# Side-chain replacements in a minibinder against an excisionase family protein

## The starting design

The starting design was an 81-residue helical minibinder, modelled against an excisionase family DNA binding protein from Propionibacteriaceae.

Target sequence: MAAWAGMEHPRREIEVETVQSAARRLGVCPKTVRRMISDGRLPAYRLGPRMLRLDPADVDRLLQRAS

Starting binder sequence: MMTEEEYERMVQEAYRKMVERYGEENARQIMDNMQREYRRVLAARAAGAAPLAAALLDEDDEDAEDAAMFYEYMEEIRRRQ

Structure prediction before any mutation:
């Protein structure tokens, strides 16, 4: 069990984001998002041949840098 | 063209990365939430509700097929354990 308080309950917003959603938020096409993942600039979880899921916090981090 | 064995390895690697970052309990919850969401959509469709595809969440049909494959894989594993 992780030691940080409040994380014992997965009641918060434990969610993952699609490539299409990330592309929309970043203002780029999905192919650009996939390239960022391939380059190692954006972490992703591969759950199928073309199925990728992202942590929204990682996308948020890129949005902050792009501004 | 992906074999069941290759698919299982891919998903297990993703799961391992989630555990490394979030801890096992949170990683499992993420996976369960995705499975539960697809299960809810499928149940609503079977109950005759309008196709609430949620716009399939993605524009790419291949992602939708992969999501269905993921859901079926998770259901099979859950039944065996």

Every statement about binding here came from a computed assessment of a predicted structure, and nothing was measured. Target residues are labelled as such; all others belong to the binder.

Helix 1 lay along the strand and loop spanning target Y45 to P49, with Y22 hydrogen bonding to target Y45 and D55. From helix 2, I30 and M34 covered a hydrophobic patch formed by target I14, V16 and L47. D58 in helix 3 met target T18 and Q20, while D66 and F70 in helix 4 settled around target M51.

Each candidate was built from, and compared with, the best design so far, called the parent.

## Candidate 1: I30F and D60V

I30F with D60V ranked far lower than the parent. I30 had rested against target I14 and V16, while D60 only grazed target Q20. The candidate could not be placed reliably, so its contacts were unknown. A rigid aromatic ring may have been too bulky at position 30, though either replacement could have been responsible.

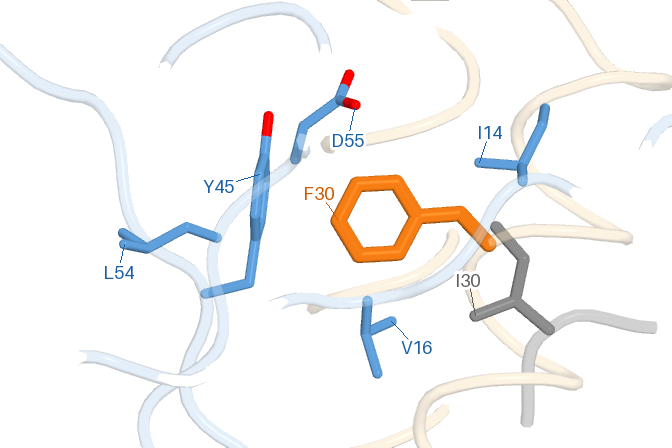
I30F near target I14 and V16, with the old side chain gray, the new one orange and target residues blue. Each close-up shows one of several predicted models, with close polar atoms joined by dashes; only those that persist from model to model count as bonds in the text.

## Candidate 2: Y7F and I30L

Y7F and I30L were predicted to impair binding. In helix 1, Y7 had hydrogen bonded to the backbone of target L47; phenylalanine, lacking the hydroxyl, leaned on target P49 instead. L30 still touched target I14 and V16 and also reached target E15. The lost hydrogen bond was a plausible cost, as was leucine's different branching.

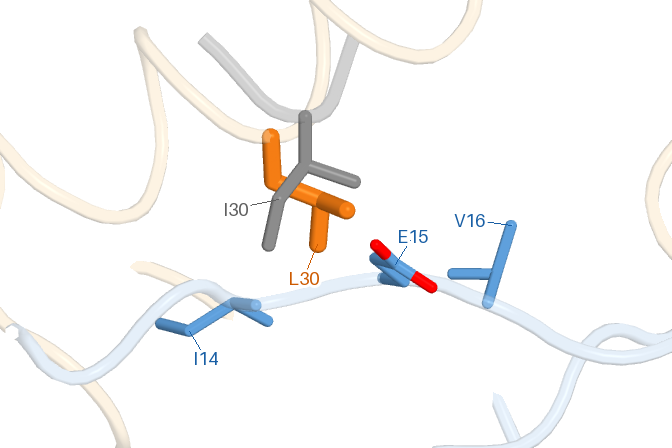
I30L beside target I14, E15 and V16.

## Candidate 3: Y22W and N33Y

Combining Y22W with N33Y gave a much lower ranking. W22 stayed against target Y45 and D55 but hydrogen bonded only to the aspartate. In helix 2, Y33 exchanged a faint contact with target I14 for packing against target V16, and M34 reached target R53. Tyrosine's hydroxyl can both donate and accept hydrogen bonds, so it may have suited position 22 better than tryptophan's donor-only NH.

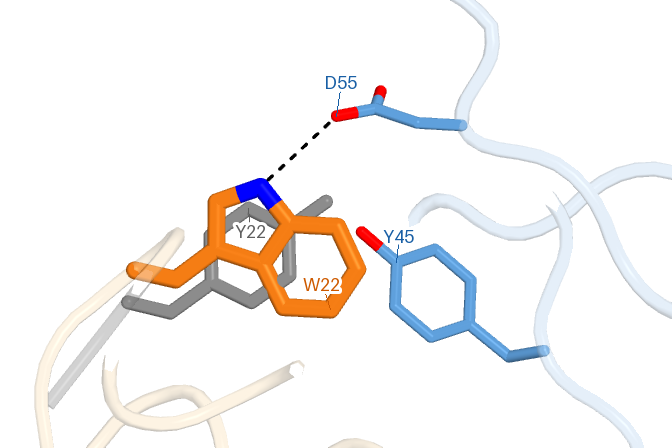
Y22W with target Y45 and D55.

## Candidate 4: D58A and E62I

D58A plus E62I was predicted to impair binding severely. D58 had lain against target T18 and Q20, and the loop residue E62 against target R50. Removing both acids may have weakened attraction to this arginine-bearing surface, but no dependable arrangement emerged to check that idea.

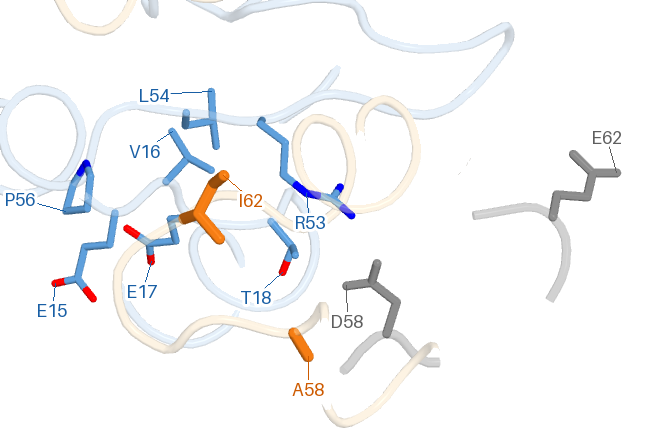
E62I and D58A, overlaid on the parent's pose, with target V16, T18 and R53.

## Candidate 5: R21L and N33D

With R21L and N33D, the design ranked far lower. R21 in helix 1 had only brushed target Y45, and N33 target I14. The candidate's position was uncertain, and those slight contacts did not explain the drop.

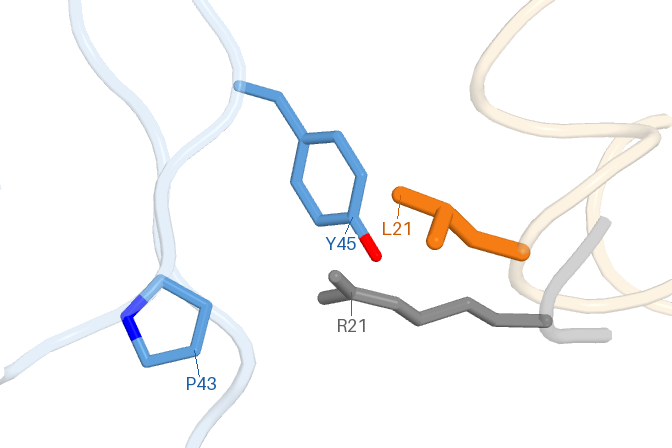
R21L, superimposed on the parent's pose, near target P43 and Y45.

## Candidate 6: L57R and F70I

A large impairment of binding was predicted for L57R with F70I. L57 in helix 3 had no consistent partner, and arginine there just reached target Q20. I70 retained phenylalanine's neighbors, target L47 and M51, while Y7 gained contact with target P49. The smaller isoleucine may have covered that hydrophobic surface less fully, although the contacts showed no clear loss.

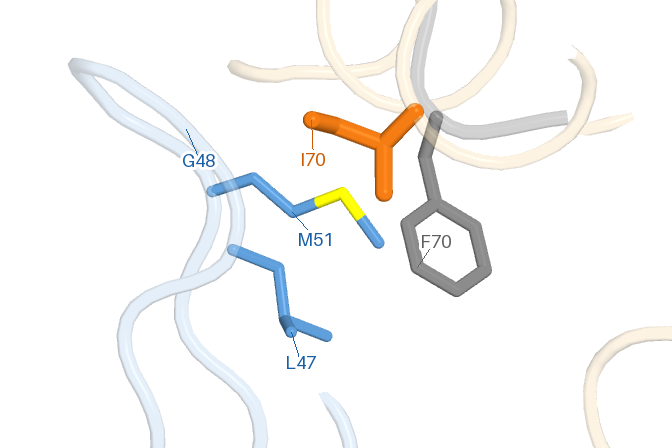
F70I against target L47, G48 and M51.

## Candidate 7: D60L and D63N

D60L together with D63N was predicted to improve binding. Position 60 shifted its glancing contact from target Q20 to target T18 and R53. In the loop, D63 had skimmed target R34, R50 and M51, whereas N63 skimmed only target R50. Elsewhere, M34 gained packing with target R53, and Y38 with target M51.

The benefit may therefore have been indirect, with changes at the rim letting other side chains settle closer. Both replacements were carried forward in the new parent.

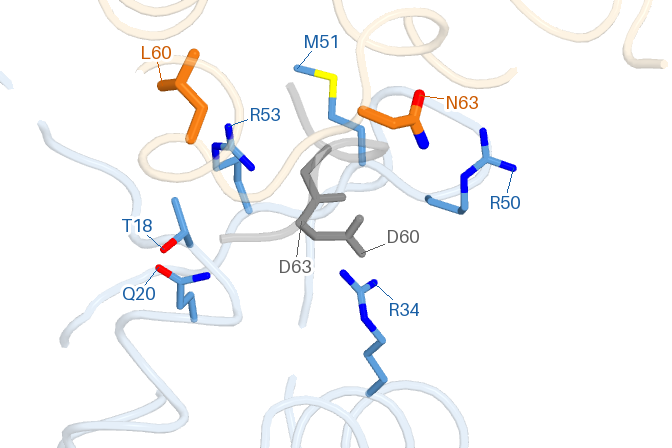
D60L and D63N among target T18, Q20, R50 and R53.

## Candidate 8: R21H and D66Q

R21H and D66Q ranked far lower than the new parent. In that parent, R21 formed salt bridges with target D55 and D58. D66 formed one with target R50 and hydrogen bonded to the backbone of target R50 and M51. Glutamine is neutral and histidine mostly so, making lost charge pairing a likely cause, though the candidate had no reliable placement.

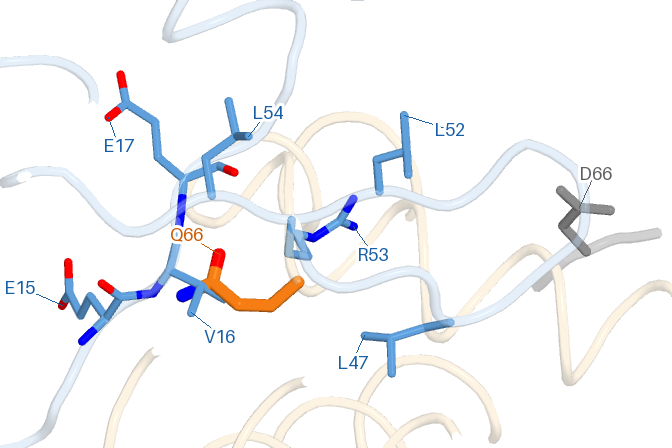
D66Q, laid onto the parent's pose, with target V16, L47 and R53.

## Candidate 9: M10S and E25D

The pair M10S and E25D was predicted to impair binding greatly. M10 in helix 1 had stretched across target R46 and G48; serine instead touched target L47 and hydrogen bonded to the backbone of target G48. Neither acid at position 25 engaged the target steadily.

The binder shifted. Y7 traded its hydrogen bond to target L47 for packing, and hydrogen bonds from Y38 to target R53 and from D66 to the backbone of target R50 disappeared. Methionine's bulk may have helped keep the binder seated.

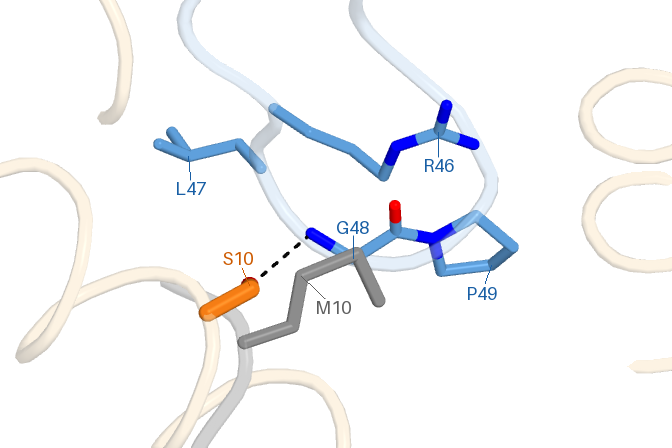
M10S alongside target R46, L47, G48 and P49.

## Candidate 10: N26Y and I30W

Introducing N26Y and I30W sent the ranking much lower. Both original helix 2 residues had touched target I14, with I30 also meeting target V16. No trustworthy complex was obtained. The patch may have lacked room for large rings, consistent with the candidate containing I30F.

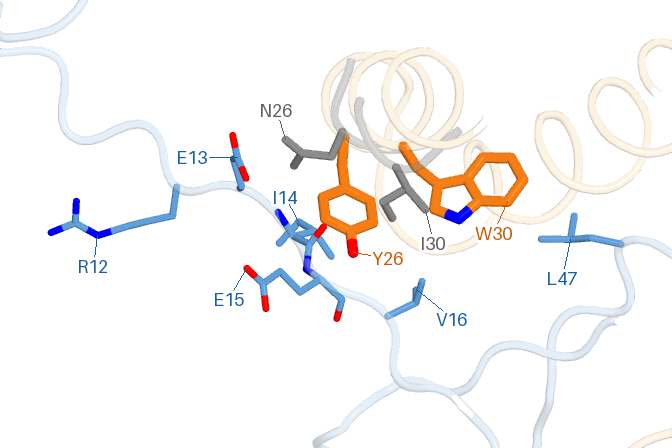
I30W and N26Y, overlaid on the parent's pose, near target I14 and V16.

## Candidate 11: Y22R and D61Y

Y22R with D61Y was predicted to impair binding sharply. Y22 had nestled among target I14, Y45 and D55, hydrogen bonding to the latter pair. The loop residue D61 had contacted target T18 and hydrogen bonded to the backbone of target Q20. The new geometry was unresolved, but such different side chains probably could not reproduce those polar contacts.

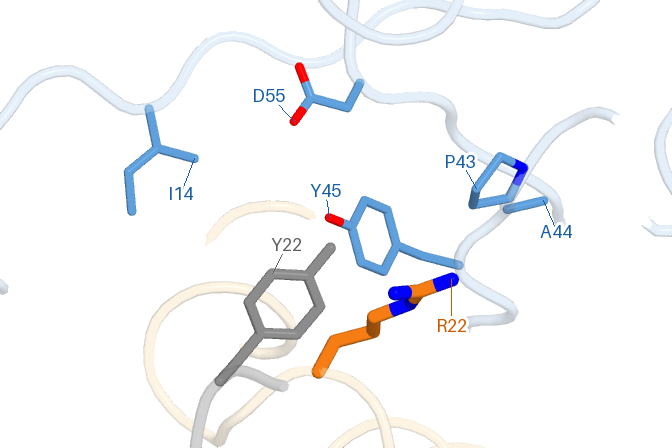
Y22R amid target I14, Y45 and D55.

## Candidate 12: E25A and Q29F

The candidate carrying E25A and Q29F ranked far lower. In helix 2, E25 had made no lasting target contact, while Q29 lay against target E13. Phenylalanine may have been a poor neighbor for that acid, but without a credible placement the size of the drop remained unexplained.

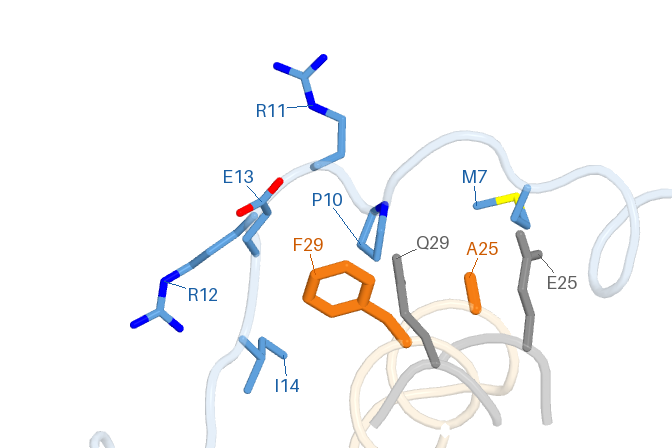
Q29F and E25A near target R12, E13 and I14.

## Candidate 13: M18R and M34E

M18R and M34E were predicted to impair binding heavily. M18 in helix 1 had touched target Y45 and L47, and M34 target L47 and R53. The candidate found no convincing fit, perhaps because burying charges beside target L47 would strip them of water with too little compensation.

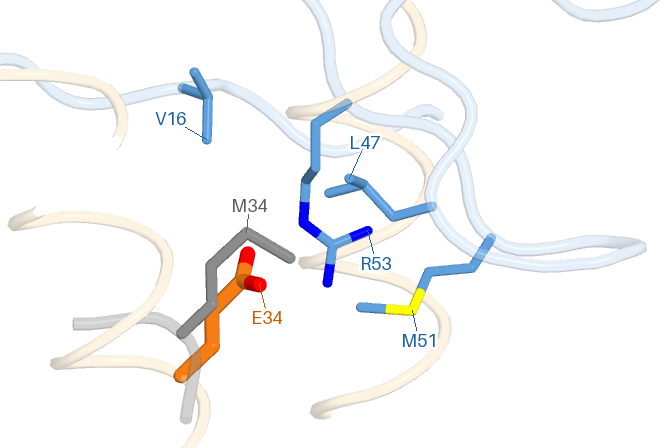
M34E, superimposed on the parent's pose, with target V16, L47, M51 and R53.

## Candidate 14: M34I and E62M

M34I and E62M ranked higher than the parent. I34 kept contact with target L47 but no longer reached target R53. M62 stayed against target M51, giving up glutamate's salt bridge to target R53, and Y38 lost its contacts with both of those residues. In return, Y7 added packing against target L47, while D61 hydrogen bonded to the backbone of target V19 and, through its own backbone, to target R53.

A better-seated loop may have outweighed the lost salt bridge, though neither replacement could be credited alone. Both passed into the new parent.

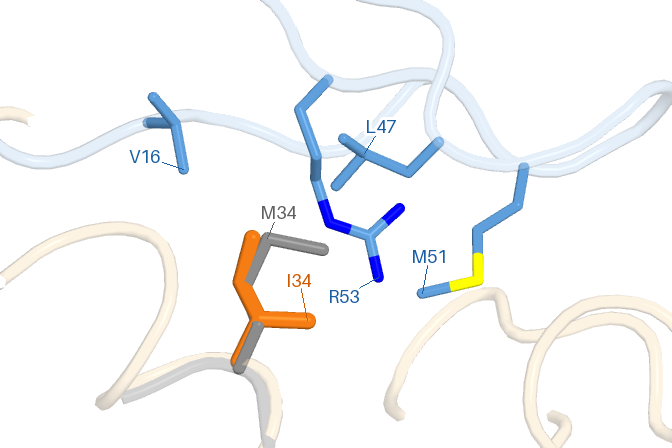
M34I beside target V16, L47, M51 and R53.

## Candidate 15: M10A and E59D

For M10A with E59D, the ranking was far lower. M10 had spanned target R46, G48 and P49, whereas alanine scarcely reached target R46. Position 59 grazed target Q20 before and after, but D61 lost its hydrogen bond to that residue's backbone. As with serine, a short side chain at position 10 probably left too much surface uncovered.

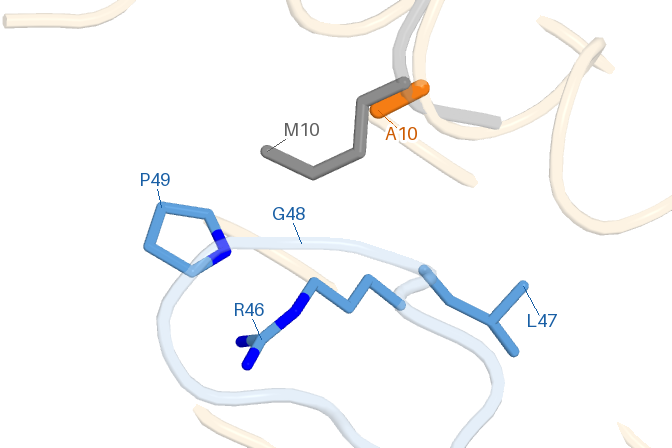
M10A next to target R46, G48 and P49.

## Candidate 16: K17Q and A64L

K17Q and A64L were predicted to impair binding. Glutamine preserved lysine's contact with target Y45, and position 64 in helix 4 had no steady partner either way. D58 gained a hydrogen bond to target Q20, but D61 lost its hold on that residue and Y7 lost its packing with target L47. These indirect losses may have mattered; contacts at the replaced positions offered no explanation.

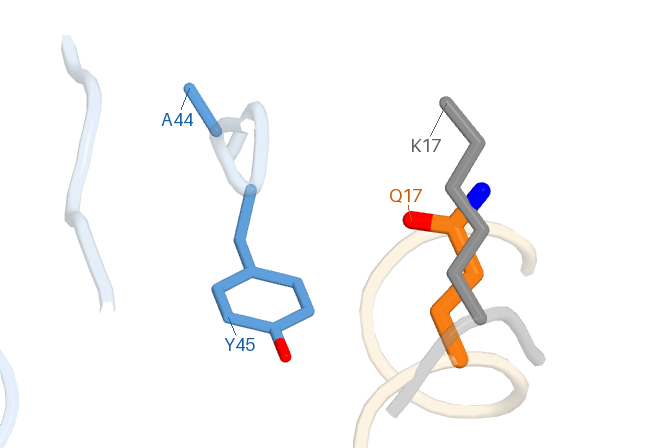
K17Q by target A44 and Y45.

## The final design

Candidate 14 was the best overall. Carrying M34I, D60L, E62M and D63N, it ranked far higher than the starting design and had a confidently predicted interface.

Final binder sequence: MMTEEEYERMVQEAYRKMVERYGEENARQIMDNIQREYRRVLAARAAGAAPLAAALLDELDMNAEDAAMFYEYMEEIRRRQ

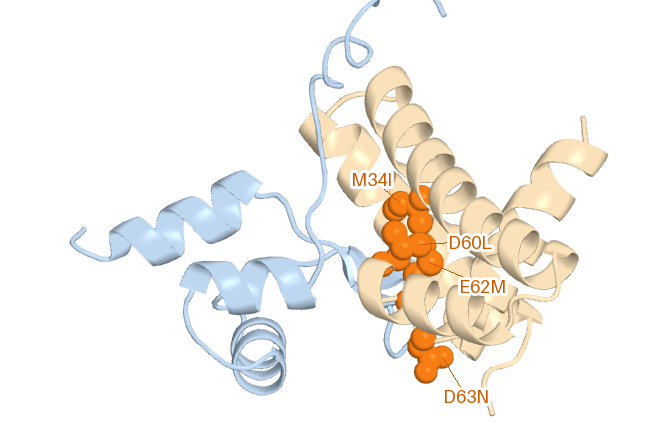
The final complex, with the target pale blue, the binder pale orange and side chains that differ from the start as orange spheres.

## What this target wants from a binder

The predictions favored hydrophobic cover over target I14, V16, L47 and M51, supplied by the branched I30 and I34 and the aromatic F70. They also favored a long side chain such as M10 across target R46 to P49, and nonpolar M18 beside target Y45.

Around that center, they favored well-matched polar groups: the Y7 hydroxyl for the backbone of target L47, the Y22 hydroxyl for target Y45 and D55, and positive R21 for target D55 and D58. Aspartate suited position 61, at the backbone of target V19 and Q20, and position 66, at target R50 and M51. Neighboring acids could give way to uncharged L60, M62 and N63, although other candidates removing acids there ranked far lower.

The predictions argued against large rings at position 30, short side chains at 10, charges at 18 and 34, and loss of those hydroxyls or the charges at 21, 61 and 66. Because replacements always came in pairs, each single-position preference remains an inference.